Designing a nanobody against a DUF86 domain-containing protein

The surface our nanobody covered was a loop and its neighbouring helices on a DUF86 domain-containing protein from Bacteroidota, a patch where acidic side chains lay beside hydrophobic ones. All the structures and binding changes here were computational predictions, not observations.

The target sequence: MKPDIPTTKERLNHAISAIEKIQSFAKEYSLKKFIADEKTKSACLYQFAIISEATSHVDHDILEKYEYPWFKIRAFRNFILHEYHGIEMRIVWETIQDILPDLKTLLEKILVNEFRSNPL

The starting binder: QVQLVETGGGLVQPGGSLRLSCTASGFTIGNFAMNWVRQAPGKGLEWLSGISGYASTTYYADSVKGRFTISRDNAKNTLYLQMNSLQPDDTAVYFCAKARPFASPRRGRLPDLDYWGQGTQVTVSS

Backbone model:
């Protein structure tokens, strides 16, 4: 019996949803509060792993149409886990604040452009 | 093949306005963080403003916040800097610059910028 494999569209939606969860978890946090909140950090790291996994399984020929350092997203889970145990949680925080909104917008653009789910 | 060409500089009186343009070739301007940086005579580089890639979030240095507005037109592959309430100490060469993907965090004054235009002179004097 073969396992169910998410479609490319489902993978994009999984990544977008994970970003939205991170943004919700960190809403109204400061860097200081984020560093002090082990539960919230752990929840965010789990969602980063989902982002990395989902994007790694999107068709390569689709991703190559869009200028973005996709290899950094695929590797970012491991980088974040390394920084989680070190003093560089500022990098994780800055990724949430600066990188994730841009990635979410790009993923939404890919979803619309490649999977035209109901043109107006 | 990446090229950035600034235009729109010139001489302007104190209190005046100017709009700088930066036309990009070799890449899609809306996909990358873009920045304006200036260099006054005899001084170092000063970061002024940035706009993020796909999300188009805008950022400003305190020295220009409220007076300058960064924007871009993706159809024309062009970045803009609208400069209002110009004063003599705004006199400088103004550069547009493309940030590296996953640019350094904005804790420093100058982001990690990999391509620069040649600059356009802005002179504010009576």
């Amino acid at each position: 019996m073969k396992p169910d494999i998410p479609t490319t569209k489902e993978r994009l939606n999984h990544a977008i949803s994970a970003i939205e969860k991170i943004q919700s978890f960190a809403k109204e946090y400061s860097l200081k509060k984020f560093i002090a909140d082990e539960k919230t950090k752990s929840a965010c790291l789990y969602q980063f792993a989902i982002i990395s996994e989902a994007t790694s399984h999107v068709d390569h020929d689709i991703l190559e149409k869009y200028e973005y350092p996709w290899f950094k997203i695929r590797a970012f889970r491991n980088f974040i886990l390394h920084e989680y145990h070190g003093i560089e949680m500022r990098i994780v925080w800055e990724t949430i604040q600066d990188i994730l909104p841009d990635l979410k917008t790009l993923l939404e653009k890919i979803l619309v452009n490649e999977f035209r789910s109901n043109p107006l | 093949q990446v090229q950035l060409v600034e235009t729109g500089g010139g001489l302007v009186q104190p209190g005046g306005s100017l709009r700088l343009s930066c036309t990009a070739s070799g890449f899609t301007i809306g996909n990358f963080a873009m920045n304006w940086v200036r260099q006054a005579p005899g001084k170092g580089l000063e970061w002024l403003s940035g706009i993020s890639g796909y999300a188009s979030t805008t950022y400003y240095a305190d020295s220009v916040k409220g007076r300058f507005t960064i924007s871009r037109d993706n159809a024309k592959n062009t970045l803009y800097l609208q400069m209002n309430s110009l004063q003599p100490d705004d006199t400088a060469v103004y550069f547009c610059a493309k940030a590296r993907p996953f640019a350094s965090p904005r804790r420093g004054r100058l982001p990690d910028l990999d391509y620069w235009g040649q600059g356009t002179q802005v002179t504010v004097s009576s």

Numbering runs sequentially along each chain, without an antibody scheme. At the start, binder N31 and F32, in the first binding loop (CDR1), met target E67. In CDR2, the backbone of G53, Y54 and A55 hydrogen-bonded to target D102. In CDR3, binder P101 rested on target P69, and binder F102 nestled among target Y68, P69, K72, I73 and I99. Each trial began from the best design so far, the current lead.

Trial 1. Following S52N and F102L, the binder was predicted to hold the target far less tightly, and both were dropped. In CDR2, S52 had grazed target D102, while F102 had supplied broad packing from CDR3. The variant could not be placed reliably, and this trial alone could not divide the blame between the replacements.

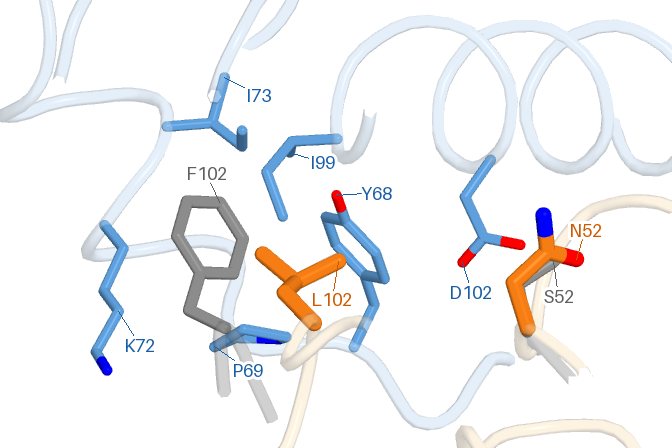
S52N and F102L are laid onto the earlier pose, with old side chains gray, new ones orange, and target Y68, P69, K72, I73, I99 and D102 blue. These views use one predicted model apiece and draw its polar contacts as dashes; a bond that most other predictions lack is treated as absent in the text.

Trial 2. Y59D rendered the binder far less sticky in the prediction, so the current lead stood. This CDR2 tyrosine had only brushed target D98, and the variant had no dependable pose. Aspartate would bring a negative charge toward an acidic residue, making repulsion a plausible cause.

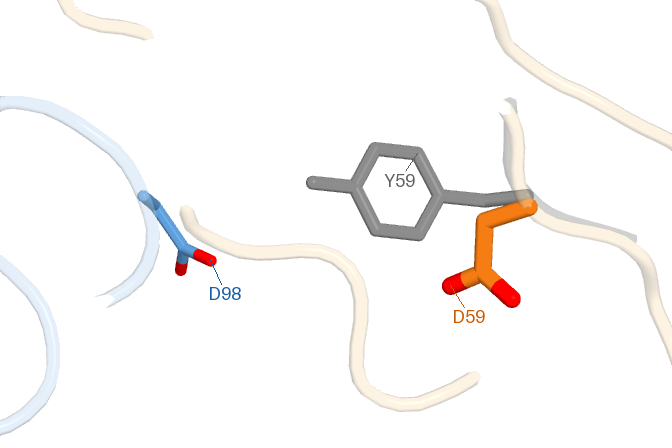
Binder replacement Y59D is shown with target D98.

Trial 3. Let's talk about T28N. It left predicted binding about the same and was not kept. Threonine and asparagine both skimmed target E67 from CDR1, so one small polar side chain apparently stood in for another at a marginal contact.

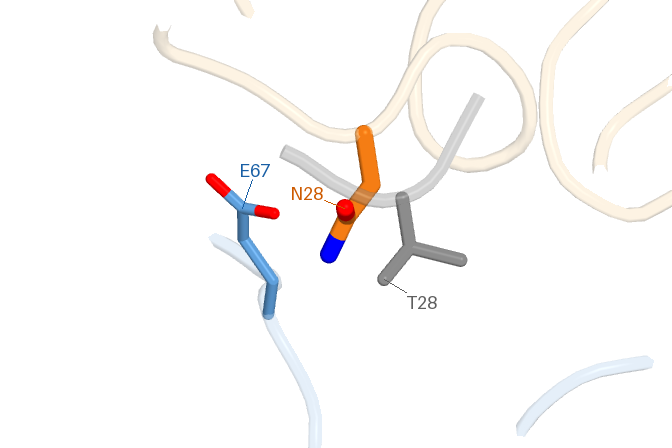
Binder replacement T28N appears beside target E67.

Trial 4. In the S52I variant, the modelled bond with the target was far weaker than in the current lead, so serine stayed. Its contact with target D102 had been faint, yet isoleucine left no trustworthy pose. A bulkier side chain may have crowded the neighbouring CDR2 backbone where it gripped D102, which would also fit the result with asparagine in trial 1.

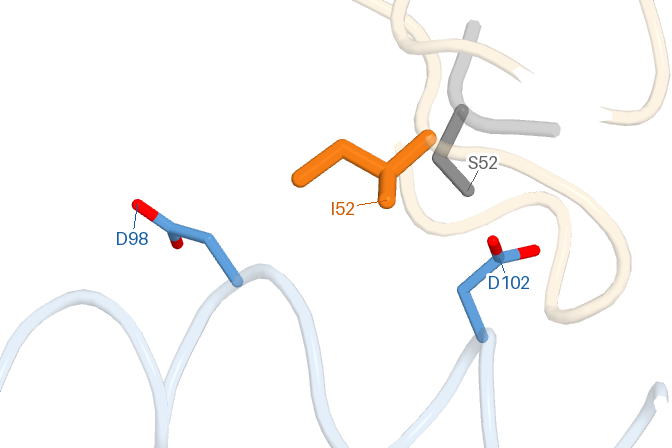
Binder replacement S52I is drawn with target D98 and D102.

Trial 5. Honestly, the P111S mutant looked like a wash in the prediction, and the current lead remained. Neither residue at this CDR3 position touched the target steadily. Elsewhere, binder R106 gained packing against target D98, while binder R100 approached target K72, another positive charge. Those effects may have offset each other.

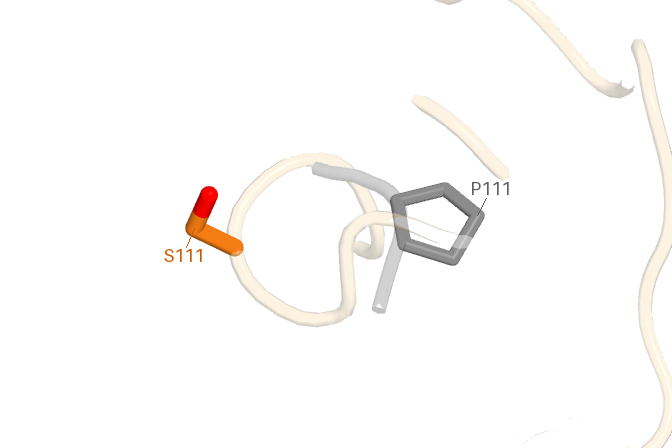
P111S is shown with the old binder laid onto the new pose and no target residue close enough to draw.

Trial 6. Following F102Y, the binder was expected to bind less tightly, and the replacement was discarded. Phenylalanine had sat in a largely hydrophobic patch around target Y68, P69 and I99. Tyrosine adds only a hydroxyl, but burying one without a partner is costly. That remained a guess, since the variant's placement was uncertain.

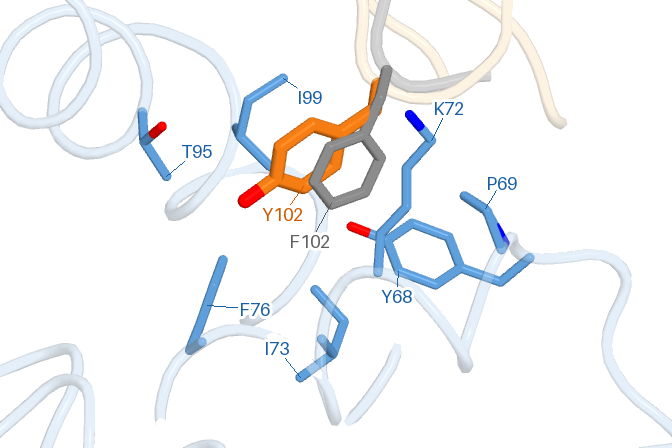
Binder replacement F102Y is shown among target Y68, P69, K72, I73, F76, T95 and I99.

Trial 7. F102G made the binder less sticky by the computed estimate, so phenylalanine stayed. Glycine removed the whole side chain that had lain against that same patch, and no convincing pose emerged. Lost packing and a floppier CDR3 could both have contributed.

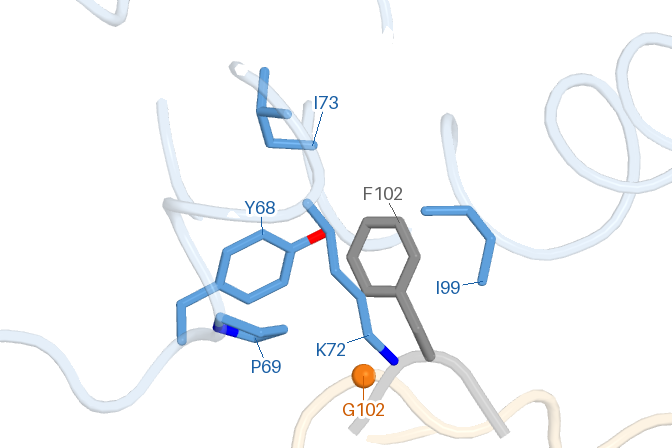
Binder replacement F102G appears with target Y68, P69, K72, I73 and I99.

Trial 8. Let's turn to T28H. It made no real difference to predicted binding and was left behind. Histidine, like threonine and asparagine, made only glancing contact with target E67, suggesting that this CDR1 position had room for different shapes.

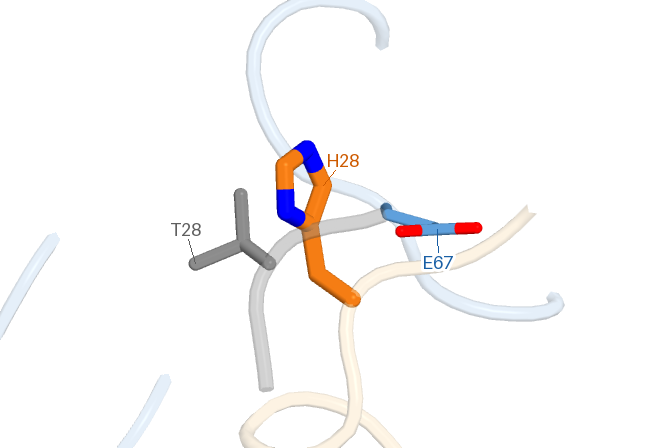
Binder replacement T28H is drawn beside target E67.

Trial 9. In the R107Y variant, the predicted bond with the target was stronger, and this became the current lead. The CDR3 arginine had found no steady partner, whereas tyrosine lay against target E94. Neighbouring binder R106 also gained packing with target D98. You might expect arginine to suit an acidic helix, but here a broad ring that settled onto the surface seemed more useful than an unpaired charge.

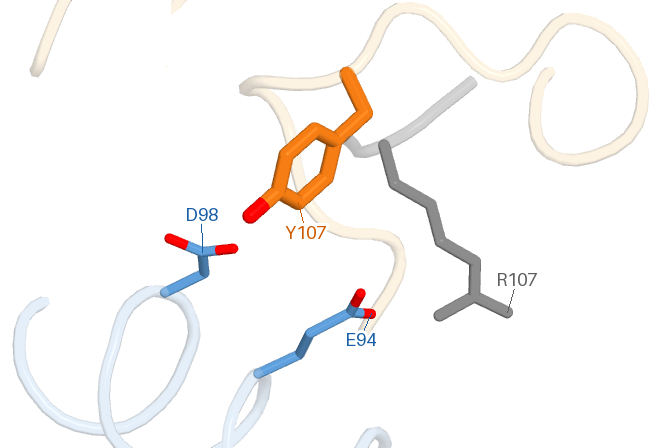
R107Y is shown with target E94 and D98, the old binder laid onto the new pose.

Trial 10. Honestly, the mutant combining F32N and F102L looked like an improvement in predicted binding, and both were carried forward. In CDR1, position 32 traded packing against target E67 for a hydrogen bond, a natural pairing of amide and carboxylate. In CDR3, leucine kept target Y68, P69 and K72 but gave up I73, F76 and I99. Binder P101 gained packing with target K72, while binder P105 lost its contact with target D98. Neither replacement could be credited alone. Still, leucine's presence in an improved design pointed toward S52N as the trouble in trial 1.

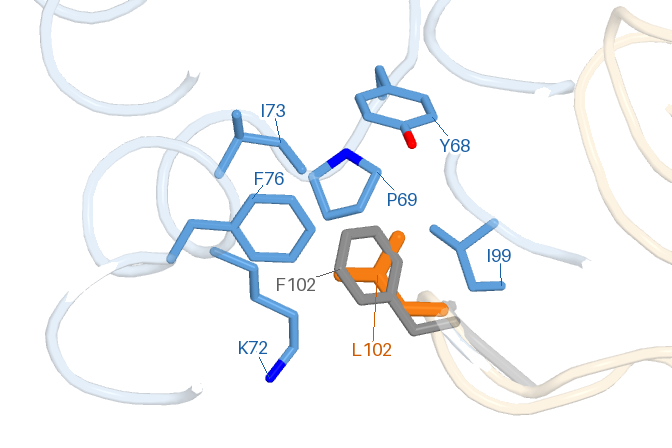
Binder replacement F102L appears among target Y68, P69, K72, I73, F76 and I99.

Trial 11. Following N32P, the binder was predicted to bind less tightly, so asparagine was retained. The hydrogen bond to target E67 disappeared, and proline made no lasting contact. Binder R109 also moved away from the like-charged target R90, but any relief was evidently insufficient. Proline cannot donate a hydrogen bond and restricts the backbone, and either could have hurt CDR1.

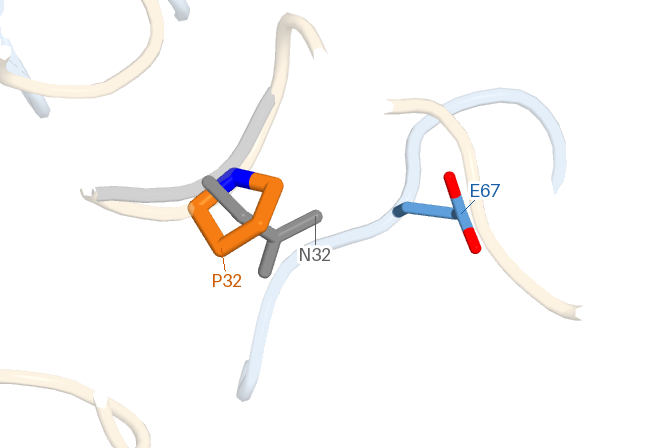
Binder replacement N32P is shown beside target E67.

Trial 12. T28N, tried on the updated lead, rendered the binder no more or less sticky in the prediction and was not adopted. By now, T28 was hydrogen-bonding to target E67 through both backbone and side chain, whereas asparagine merely grazed it. The contacts did not explain why losing those bonds cost so little, though other CDR1 contacts with E67 may have sufficed.

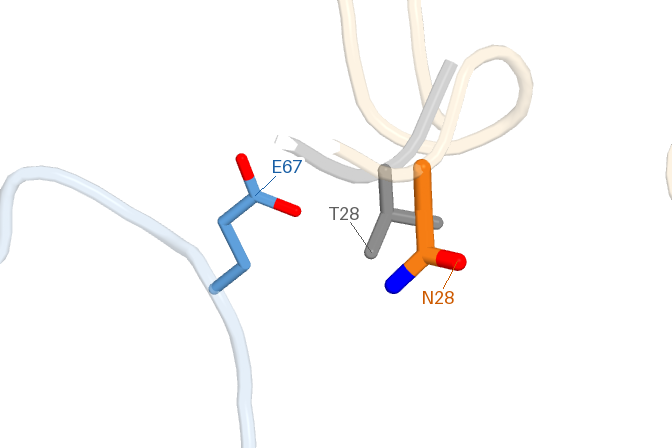
Binder replacement T28N is drawn with target E67.

Trial 13. Let's talk about N31A. It helped predicted binding and joined the current lead. Asparagine had hydrogen-bonded to target E67, and alanine simply packed against it; meanwhile, binder Y54 lost packing with target D102. Why might giving up a hydrogen bond help? With binder T28 and N32 already engaging E67, another polar side chain may not have repaid the cost of shedding its water.

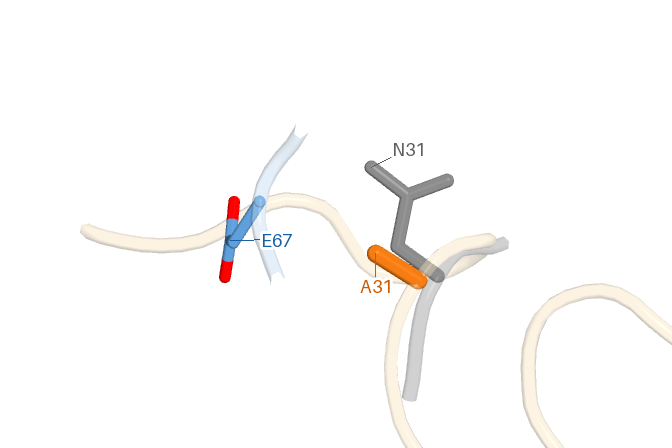
Binder replacement N31A appears next to target E67.

Trial 14. In the T57N variant, the computed bond was about as strong as in the current lead, which stayed in place. This CDR2 threonine had made no steady contact. Asparagine just reached target P101, and binder A55 gained packing against that same proline, but the additions apparently counted for little.

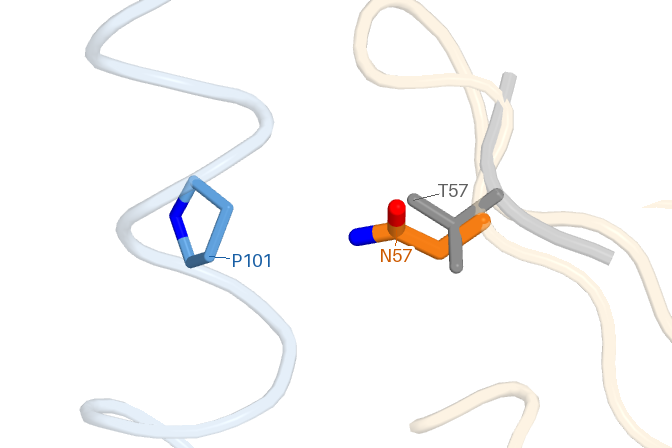
Binder replacement T57N is shown with target P101.

Trial 15. Honestly, the P111S mutant looked like a step forward in this prediction, and it became the current lead. Again, neither proline nor serine held any steady contact, and binder P101 lost its packing with target K72, so the contacts did not explain the gain. Serine may have let the altered CDR3 settle more comfortably. Notice that the same replacement had been neutral in trial 5, on a different background.

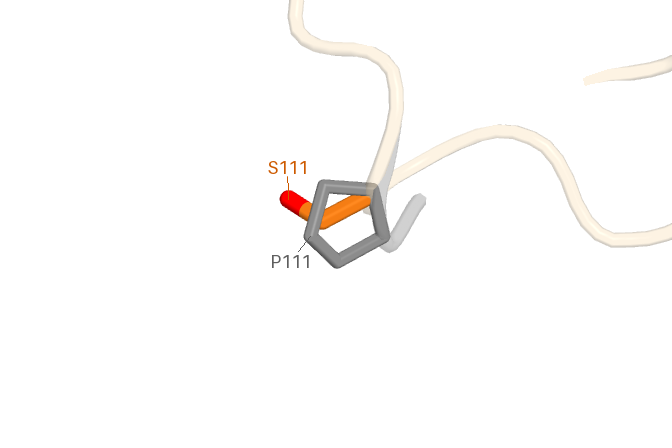
Binder replacement P111S is shown with no target residue near enough to draw.

Trial 16. Following I29V and A103K, the binder was predicted to hold on far less tightly, and neither was kept. I29 in CDR1 had lacked steady target contact, while A103 in CDR3 had lightly touched target I99. The variant gave no reliable pose. Lysine was the more drastic chemical change, but the pair alone could not establish the cause.

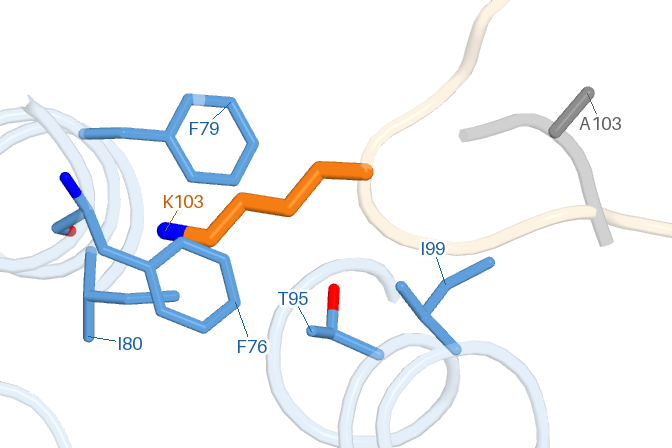
A103K is laid onto the earlier pose, with target F76, F79, I80, T95 and I99.

Trial 17. A103K alone rendered the binder far less sticky in the prediction, leaving the current lead unchanged. Again the binder could not be placed with confidence, so lysine was enough to do the damage without I29V. Where alanine had brushed target I99, a long, charged side chain probably met cramped, hydrophobic surroundings.

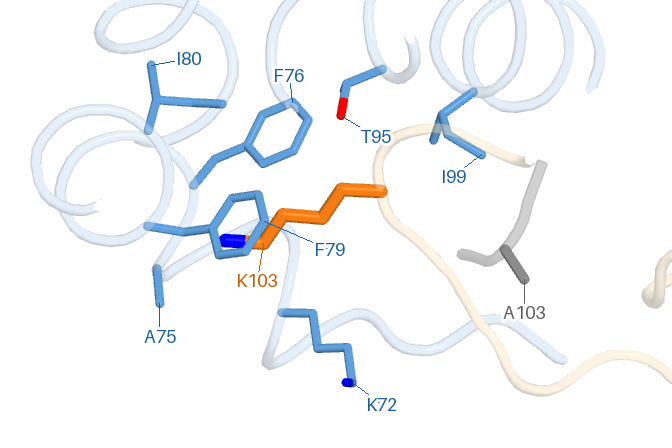
A103K is laid onto the earlier pose, with target K72, A75, F76, F79, I80, T95 and I99.

The best design overall came from trial 15 and carried N31A, F32N, F102L, R107Y and P111S. Its predicted binding was far better than at the start, and its interface was modelled with confidence.

The final binder: QVQLVETGGGLVQPGGSLRLSCTASGFTIGANAMNWVRQAPGKGLEWLSGISGYASTTYYADSVKGRFTISRDNAKNTLYLQMNSLQPDDTAVYFCAKARPLASPRYGRLSDLDYWGQGTQVTVSS

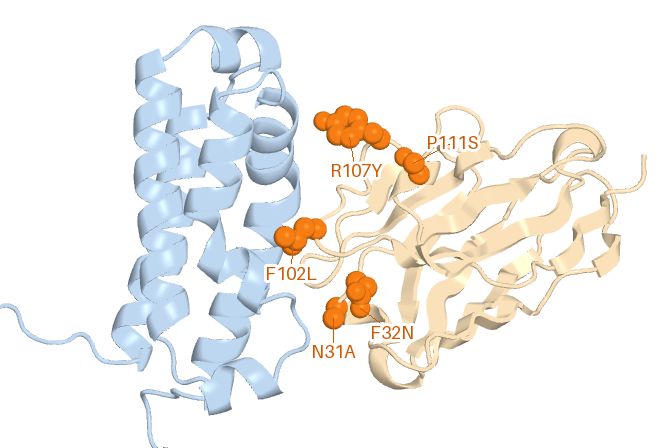
The final complex is shown with the target pale blue, the binder pale orange, and side chains that differ from the start as orange spheres.

So what did this target want from a binder? Around target E67, the predictions favored hydrogen-bond donors alongside a small packing residue: binder T28 and N32, with A31. Position 28 tolerated other polar residues. In CDR2, they favored keeping a small serine at 52, beside the G53 to A55 backbone that held target D102. Binder Y54, never varied, lay against target Y68, D102, T105 and L106.

In CDR3, binder P101 and L102 covered target P69, with the leucine also reaching K72. The predictions favored a hydrophobic side chain at 102, although leucine advanced only together with F32N. Along the acidic helix, binder S104 hydrogen-bonded to target D98, and binder R106 and R109 formed salt bridges with target D98 and E94, respectively, though R109 remained near target R90. Tyrosine was preferred at binder position 107, against E94, and serine at 111 once the other replacements were present.

The choices to avoid in the binder, by these predictions, were bulk at 52, aspartate at 59, proline at 32, glycine or tyrosine at 102, and lysine at 103. The largest predicted losses from single replacements came at positions that had scarcely touched the target, so a light contact did not mean a position was free to change.